Shaping a nanobody against a methyltransferase

The target is a methyltransferase. Its binding site combines strand residues, several of them nonpolar, with helices and loops rich in charged and polar side chains.

Target sequence: MKGCFNDLLIRIQLKTRYRTIDKIFSHLTSEEKITFISLARSSEGMFVEIGSYLGSSSCFIAEGIQQSEKKSHLFCIDTWQNDAMSEGNKDTYKEFLNNTREYKNIISPLRGWSYDVAENFDKKVDFIFIDGDHSYEGVKKDVDLWIPKLNPGALVVMHDIGWAEGVQRVVMEDIAPMAKCEGRLPNLYWARI

The binder is a nanobody of 118 residues, numbered sequentially rather than by an antibody scheme. Its three variable loops are called CDR1, CDR2 and CDR3.

Starting sequence: QVQLVETGGGLVQPGGSLKLSCAASGSLSDFDYLGWYRQAPGKQRELVATMLNGLRIFSEDSVKGRFTISRDNAKNTVYLQMNSLKPEDTAVYYCNALDTRDTLENYWGQGTQVTVSS

Structure prediction before any mutation:
């Protein structure tokens, strides 16, 4: 399926089957939302998301976990206080919990900085979505801390590949060389390692 | 299957203390993620405190400095020590444990009522 017909089918799914979670404010495209479901459904085990914000990607990942009917769990890592939008003290954590409430058996929040959580996280990871700081230094730090925790065959997902030079550089230098297969949309990259 | 049973709730005056217990029917050594949540009538569930790998504690701003999560693996029990209780702490408190070593099953207790009345 290509072009306008595929986009129409995706939009119909979001407005019908996924209506509740599609209402969560996000910067994700319609295609990215459906892609998160598909990537999550094809994986099994320990899932980690760095940068959960209001929980849109969290819910689409959790929906894929639910559809797989495999034993999997998603840890969502965020401070929910220090995102770029919160200069005015926006409390996104309560909104995150409300938005993800249907997936309370699949999602566990870990409130803190990714580097502090990483020090206490000694389990191997099968799926990671890295969507925190988009600077090279920030993305590189997350990759350096979390990639060593991945199982063979794990999926790495990176957002903002279409514009964030720091993310583009980390993908080219650190992720793509270890990829056994990979895929992308204009602003989303994934690799199975 | 693991069962979680909360005890220690009740009626307490503002400024008082309670210690909640969550007894697991099996070994807690397999559970690296342990938490307490609460839900007041008409409100959404909120996180109170969590432990990751037994050593890390994540407390919400509303309870910071007043509540402490801990565990006793020999007794297969998770605790929530609640001090300086306020009327806004009135809620049903739920214990949560994730089996990170085998099943990845997320377990919840049935809840215990805490009522803080002036």
């Amino acid at each position: 399926m290509k072009g306008c017909f595929n986009d129409l089918l995706i939009r119909i799914q979001l407005k019908t089957r996924y209506r509740t979670i599609d209402k969560i404010f996000s910067h994700l495209t319609s295609e990215e939302k459906i892609t998160f479901i598909s990537l999550a459904r094809s994986s099994e085990g320990m899932f980690v998301e760095i940068g959960s914000y209001l929980g849109s990607s969290s819910c689409f990942i959790a929906e894929g976990i639910q559809q797989s009917e495999k034993k999997s769990h998603l840890f969502c890592i965020d401070t929910w206080q220090n995102d770029a939008m919160s200069e005015g003290n926006k409390d996104t954590y309560k909104e995150f919990l409300n938005n993800t409430r249907e997936y309370k058996n699949i999602i566990s929040p870990l409130r803190g900085w990714s580097y502090d959580v990483a020090e206490n996280f000694d389990k191997k990871v099968d799926f990671i979505f890295i969507d925190g700081d988009h600077s090279y230094e920030g993305v590189k730090k997350d990759v350096d801390l979390w990639i060593p925790k991945l199982n063979p065959g794990a999926l790495v997902v990176m957002h903002d590949i279409g514009w964030a030079e720091g993310v583009q550089r980390v993908v080219m230098e650190d992720i793509a060389p270890m990829a056994k297969c990979e895929g992308r949309l204009p602003n989303l990259y994934w690799a199975r390692i | 299957q693991v069962q979680l049973v909360e005890t220690g709730g009740g009626l307490v005056q503002p400024g008082g203390s309670l210690k909640l217990s969550c007894a697991a029917s099996g070994s807690l050594s397999d559970f690296d993620y342990l938490g307490w949540y609460r839900q007041a009538p008409g409100k959404q569930r909120e996180l109170v405190a969590t432990m990751l790998n037994g050593l890390r504690i994540f407390s919400e701003d509303s309870v910071k400095g007043r509540f402490t999560i801990s565990r006793d693996n020999a007794k297969n029990t998770v605790y929530l020590q609640m001090n300086s209780l306020k009327p806004e702490d009135t809620a049903v408190y739920y214990c949560n444990a994730l089996d990170t070593r085998d099943t990845l099953e997320n377990y919840w207790g049935q809840g215990t009522q805490v009522t803080v009345s002036s």

All structures and outcomes here come from computation, and none has been measured in an experiment. Each mutant is built on and compared with the reference, the best design so far, which at first is the starting sequence. Every swap is in the binder.

1. Arg56Ile/Phe58Asp changes CDR2, where Arg56 has no steady partner and Phe58 only grazes target Arg111. Predicted binding is about the same, and the reference stays. Ile56 now lies against target Asn120, while Asp58 and binder Asp61 form salt bridges with target Arg111. Binder Lys64 also comes near that arginine, so repulsion, along with the cost of stripping water from charged groups, may cancel the gains.

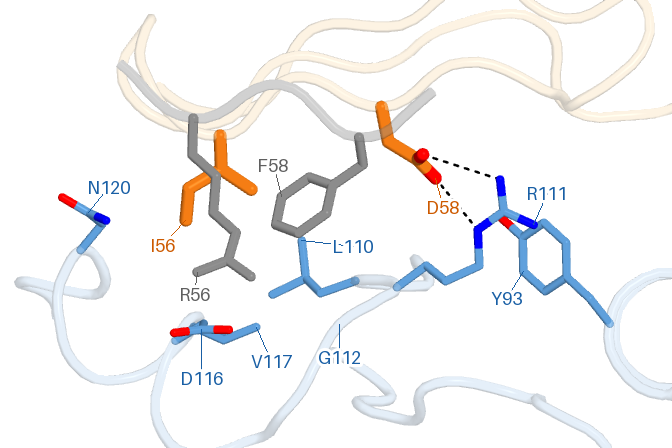
Arg56Ile/Phe58Asp is shown with old side chains in gray, new ones in orange, and target residues, including Arg111 and Asn120, in blue. Dashes in these pictures mark polar contacts in a single prediction; the text goes by what most predictions agree on, which may be fewer bonds.

2. Tyr33Val replaces a CDR1 residue that rests on target Phe75, Ser108 and Leu110 and hydrogen bonds to the backbone of target Pro109. The swap is predicted to destabilize the complex greatly. The mutant cannot be placed on the target with confidence, so its contacts are unknown. Valine is probably too short to cover this strand surface, and its side chain cannot form a hydrogen bond.

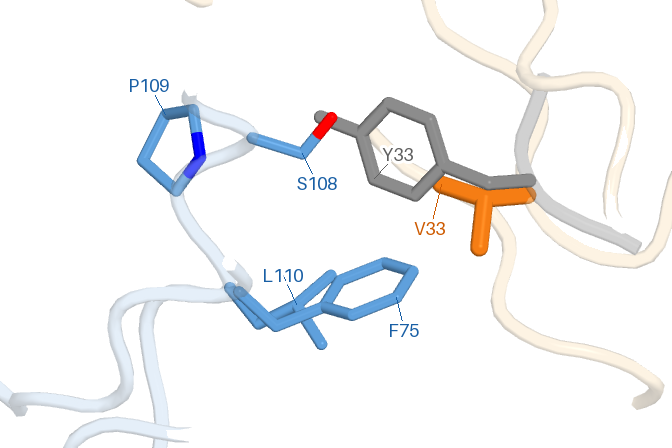
Tyr33Val is shown with target Phe75, Ser108, Pro109 and Leu110.

3. Leu104Asn puts an amide in place of a CDR3 leucine nestled against target Gly45, Met46, Lys71 and Ser72. This mutant is predicted to bind much more weakly. Asn104 hydrogen bonds to the backbone of target Lys71 and touches target Ser72 and His73, but leaves Gly45 and Met46. The new hydrogen bond seems a poor exchange for the nonpolar packing of leucine.

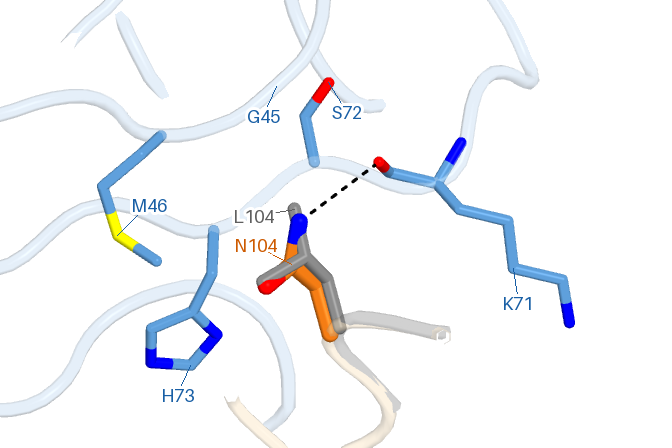
Leu104Asn appears beside target Gly45, Met46, Lys71, Ser72 and His73.

4. Thr103Phe alters the neighboring CDR3 residue, which only brushes target Lys71. A large destabilization is predicted. No reliable binding arrangement emerges, and the slight original contact does not explain the loss. Threonine may support the shape of the loop, or there may be no room for a phenyl ring.

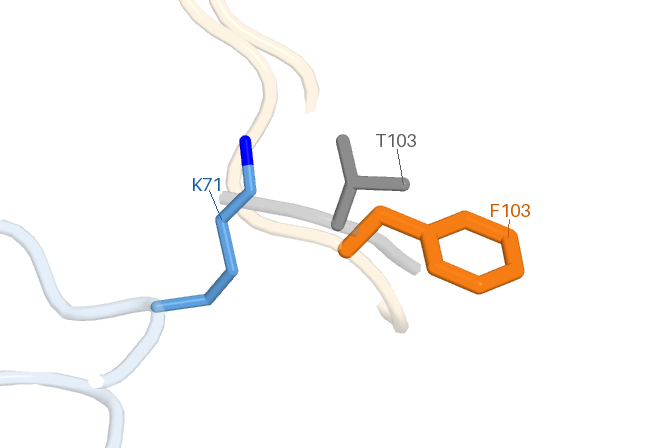
Thr103Phe is drawn with target Lys71.

5. Tyr33Leu returns to the tyrosine that covers target Phe75, Ser108 and Leu110 and bonds to the target backbone at Pro109. The mutant is predicted to bind far more weakly, and its position on the target is uncertain. Since neither valine nor the larger leucine substitutes for tyrosine, nonpolar character alone appears insufficient. The site probably needs the flat ring, the hydroxyl or both.

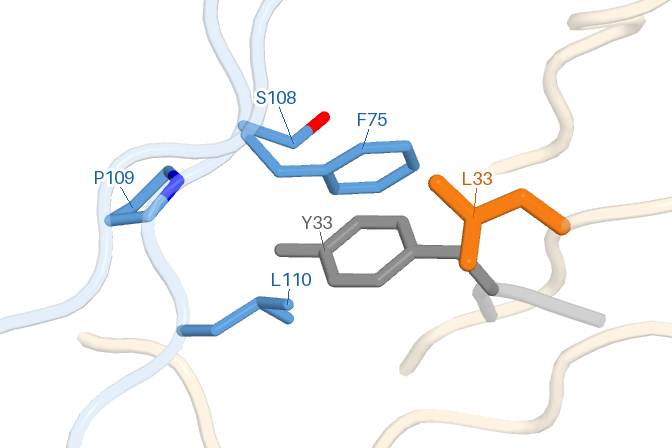
Tyr33Leu is shown against target Phe75, Ser108, Pro109 and Leu110.

6. Asp32Leu/Leu55Trp changes two loops. In CDR1, Asp32 forms a salt bridge with target Lys123 but sits near the like charge of target Asp122, while in CDR2, Leu55 scarcely reaches target Asn120. The pair is predicted to stabilize the complex, and this mutant becomes the reference. Leu32 meets target Phe75 and Phe121, Trp55 lies against target Asp116 and Asn120, and binder Leu52 gains contact with target Val117. Covering aromatic surface, relieving repulsion and adding a broad ring could all help, but neither swap can be credited alone.

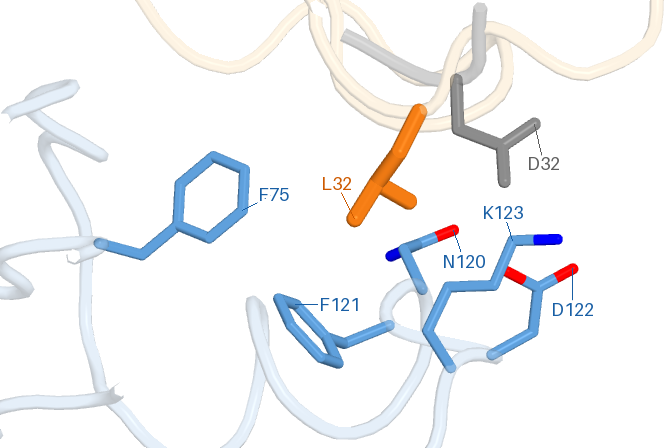
Asp32Leu is shown with target Phe75, Phe121, Asp122 and Lys123.

7. Leu104Phe enlarges a side chain that touches target Gly45 and Ser72 in the new reference. Weaker binding is predicted. Phe104 keeps those partners and adds target Met46, Lys71 and His73. Other contacts shift as well: some form, but binder Glu46 loses its salt bridge to target Lys94, and binder Leu52 and Phe58 leave target Val117 and Arg111, respectively. The rigid ring may fit only by displacing the rest of the nanobody.

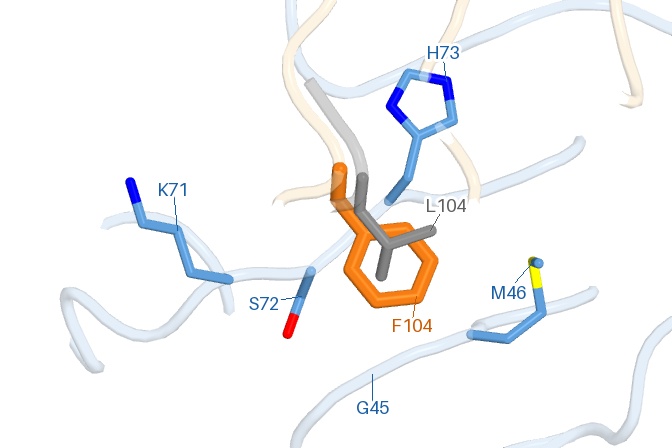
Leu104Phe appears among target Gly45, Met46, Lys71, Ser72 and His73.

8. Asn53Glu/Phe58Val acts on CDR2, where Asn53 hydrogen bonds to target Asp122 and Phe58 now leans on target Tyr93 and Arg111. These swaps are predicted to destabilize the complex. Glu53 makes a salt bridge with target Lys123 but lies near the negative charge of target Asp122, and Val58 has no lasting contact. Binder Leu32 and Leu52 also lose some packing. Either the charge conflict or the missing ring could be responsible.

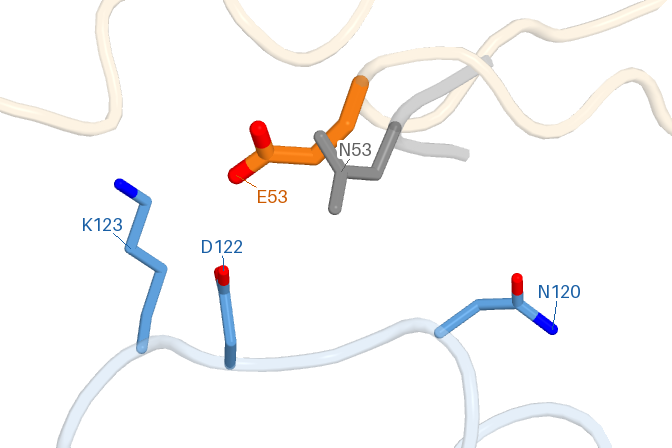
Asn53Glu is drawn with target Asn120, Asp122 and Lys123.

9. Leu52Tyr replaces a CDR2 leucine seated among target Leu110, Val117, Asn120 and Phe121. The prediction is for much weaker binding. Tyr52 gains a hydrogen bond to target Asp122 but loses Val117, and binder Leu32 comes away from target Phe75 and Phe121. The longer side chain probably crowds a nonpolar patch that the two leucines otherwise share.

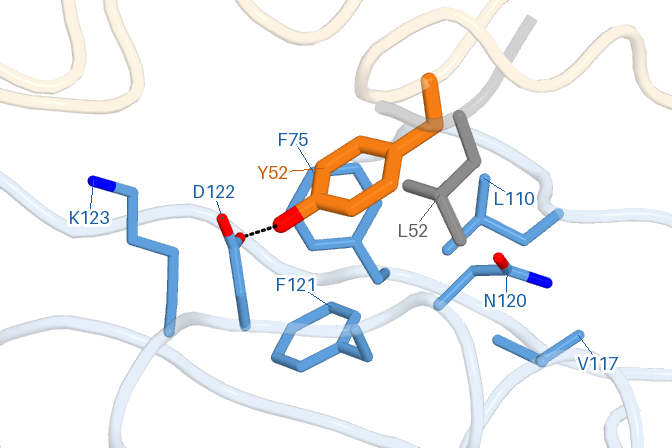
Leu52Tyr is shown with target Phe75, Leu110, Val117, Phe121 and Asp122.

10. Asn106Arg changes a CDR3 residue that contacts target His73 and Asn105 and hydrogen bonds to the backbone of target Lys104. It is predicted to destabilize the complex severely. Arg106 keeps that bond and adds others to target Ser108 and the backbone of target Ile107, but loses His73. Confining a long, flexible, positive side chain near target Lys104 may cost more than these bonds repay.

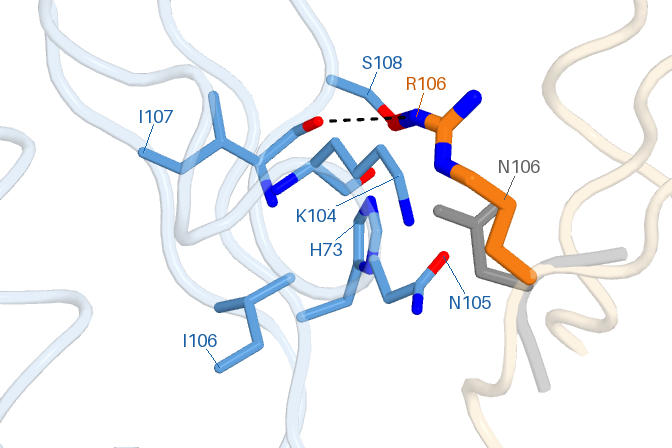
Asn106Arg appears with target His73, Lys104, Asn105, Ile107 and Ser108.

11. Asn53Gly/Leu104Phe removes the side chain bonded to target Asp122 and enlarges the one beside target Gly45 and Ser72. The mutant is predicted to bind more weakly. Gly53 has no steady partner, Phe104 again spreads onto target Met46, Lys71 and His73, and binder Leu32 loses target Phe75. Leu104Phe is unfavorable by itself, so this result says little about the glycine.

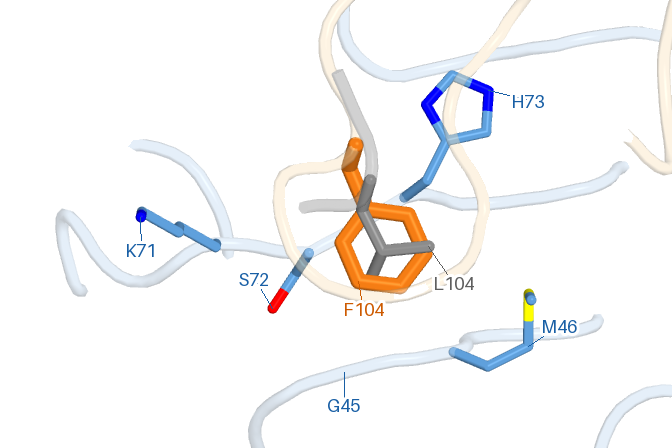
Leu104Phe is drawn beside target Gly45, Met46, Lys71, Ser72 and His73.

12. Leu104Met/Asn106Ser alters both the leucine next to target Gly45 and Ser72 and the asparagine that meets target His73, Lys104 and Asn105. The predicted stability of the complex is essentially unchanged, and the reference is kept. Met104 settles against target Met46, Lys71 and Ser72, while Ser106 touches target Asn105 and bonds to it backbone to backbone. Flexible, nonpolar methionine plausibly stands in for leucine, and small, polar serine for asparagine, although opposing effects could be cancelling.

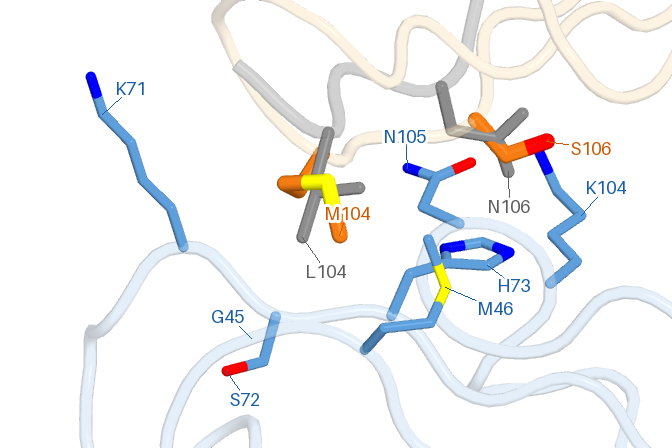
Leu104Met/Asn106Ser is shown with target Met46, Lys71, Ser72, His73 and Asn105.

13. Leu104Asp/Asn106Thr varies the same pair, whose original side chains face target Gly45 and Ser72 and target His73, Lys104 and Asn105, respectively. Far weaker binding is predicted, with no dependable arrangement from which to read contacts. A charge in place of leucine is a likely cause, given the response to asparagine there, but the branched threonine may contribute.

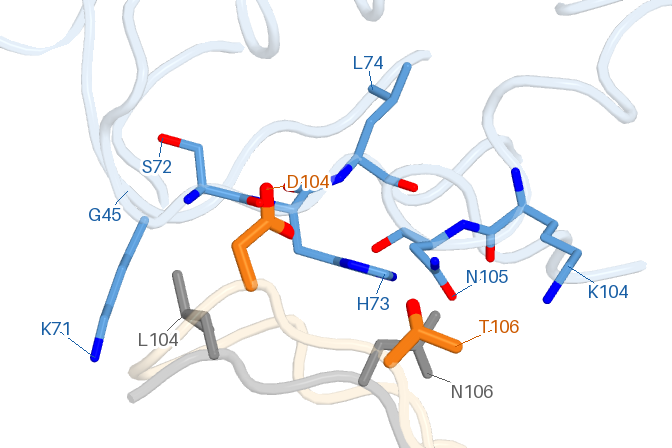
Leu104Asp/Asn106Thr is laid onto the pose of the reference, near target Gly45, Ser72, His73, Lys104 and Asn105.

14. Thr50Val/Leu104Glu combines a swap in CDR2, where Thr50 skims target Pro109, with another at the leucine touching target Gly45 and Ser72. Together they are predicted to destabilize the complex strongly. Val50 only grazes target Leu110, and Glu104 lies against target Lys71 without forming a salt bridge. The effects are not separated, but the loss fits a preference for a nonpolar residue at binder position 104, even with a lysine nearby.

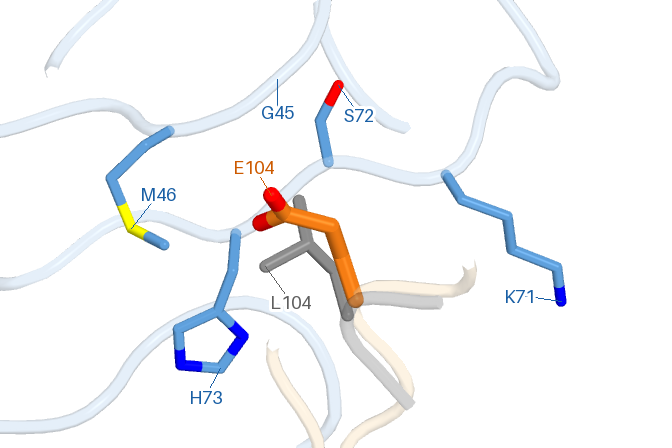
Leu104Glu appears with target Gly45, Met46, Lys71, Ser72 and His73.

15. Ile57Leu exchanges one isomer for another in CDR2, where Ile57 makes only glancing contact with target Leu110, Arg111 and Gly112. This mutant is predicted to bind more tightly and becomes the reference. Leu57 packs against target Leu110. Binder Asn53 and Trp108 gain hydrogen bonds to the target backbone at Asn120 and Lys104, respectively, although binder Leu52 loses target Phe121. Moving the branch one carbon outward probably lets the side chain fit the strand surface better without adding bulk.

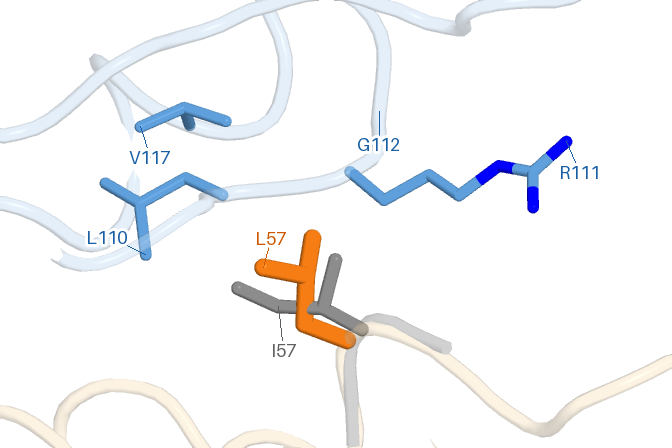
Ile57Leu is shown with target Leu110, Arg111, Gly112 and Val117.

16. Trp55Leu/Asn106Gln restores a starting residue and lengthens an amide. Trp55 rests on target Asp116 and Asn120, while Asn106 now touches target His73 and hydrogen bonds to target Ser108 and the target backbone at Lys104, Asn105 and Ile107. The swaps are predicted to destabilize the complex. Leu55 keeps the partners of tryptophan, but Gln106 retains only the Lys104 bond and packing against Asn105. Framework contacts with target Tyr93, Lys94 and Lys104 are also lost. Glutamine may be too long for the hydrogen bond network, though the smaller side chain at binder position 55 could matter too.

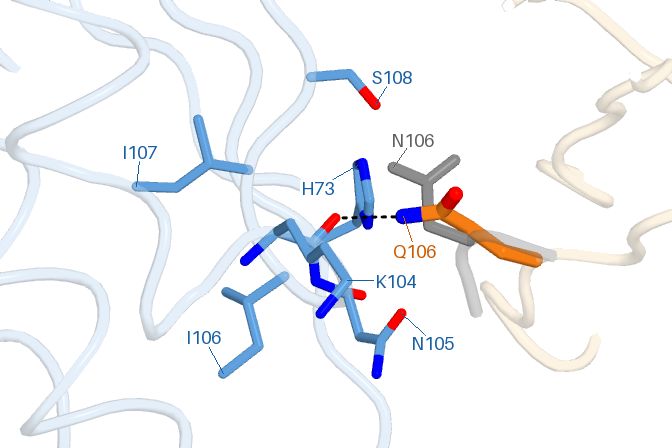
Asn106Gln is drawn with target His73, Lys104, Asn105, Ile107 and Ser108.

The best design overall is mutant 15, which carries Asp32Leu/Leu55Trp/Ile57Leu. It is predicted to bind more tightly than the starting nanobody, and its interface is modelled with moderate confidence.

Final sequence: QVQLVETGGGLVQPGGSLKLSCAASGSLSDFLYLGWYRQAPGKQRELVATMLNGWRLFSEDSVKGRFTISRDNAKNTVYLQMNSLKPEDTAVYYCNALDTRDTLENYWGQGTQVTVSS

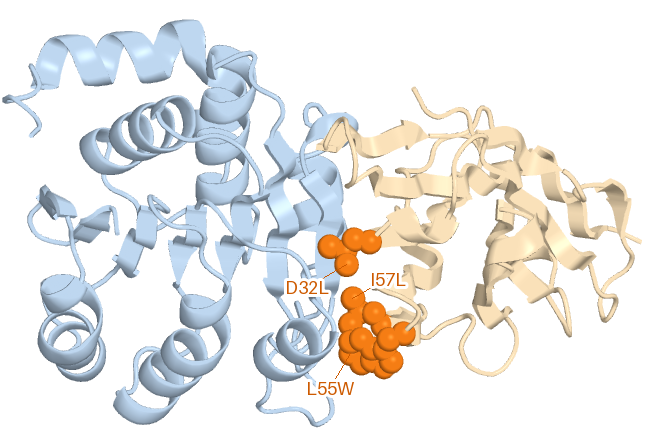
The whole final complex is shown with the target in pale blue, the binder in pale orange, and the side chains of Asp32Leu/Leu55Trp/Ile57Leu as orange spheres.

The predictions favor a binder that covers the nonpolar patch of target Phe75, Leu110, Val117 and Phe121 with closely fitting side chains. In this nanobody, that means tyrosine at position 33 and leucines at 52 and 57, together with Leu32 and Trp55, which are supported as a pair. At the edge of the patch, neutral binder Asn53 bonds to target Asp122 without bringing a like charge to it.

In CDR3, they favor a medium-sized nonpolar residue at position 104, leucine or perhaps methionine, facing target Lys71 and Ser72. Binder position 106 suits a short polar residue, asparagine or perhaps serine, that can lie along the target backbone, and Thr103 is best kept.

The predictions argue against aliphatic replacements for binder Tyr33, aromatic rings at 52, 103 or 104, polar or acidic groups at 104, and long side chains at 106. Added salt bridges and hydrogen bonds do not reliably improve predicted binding to this target, particularly when they come at the expense of existing packing.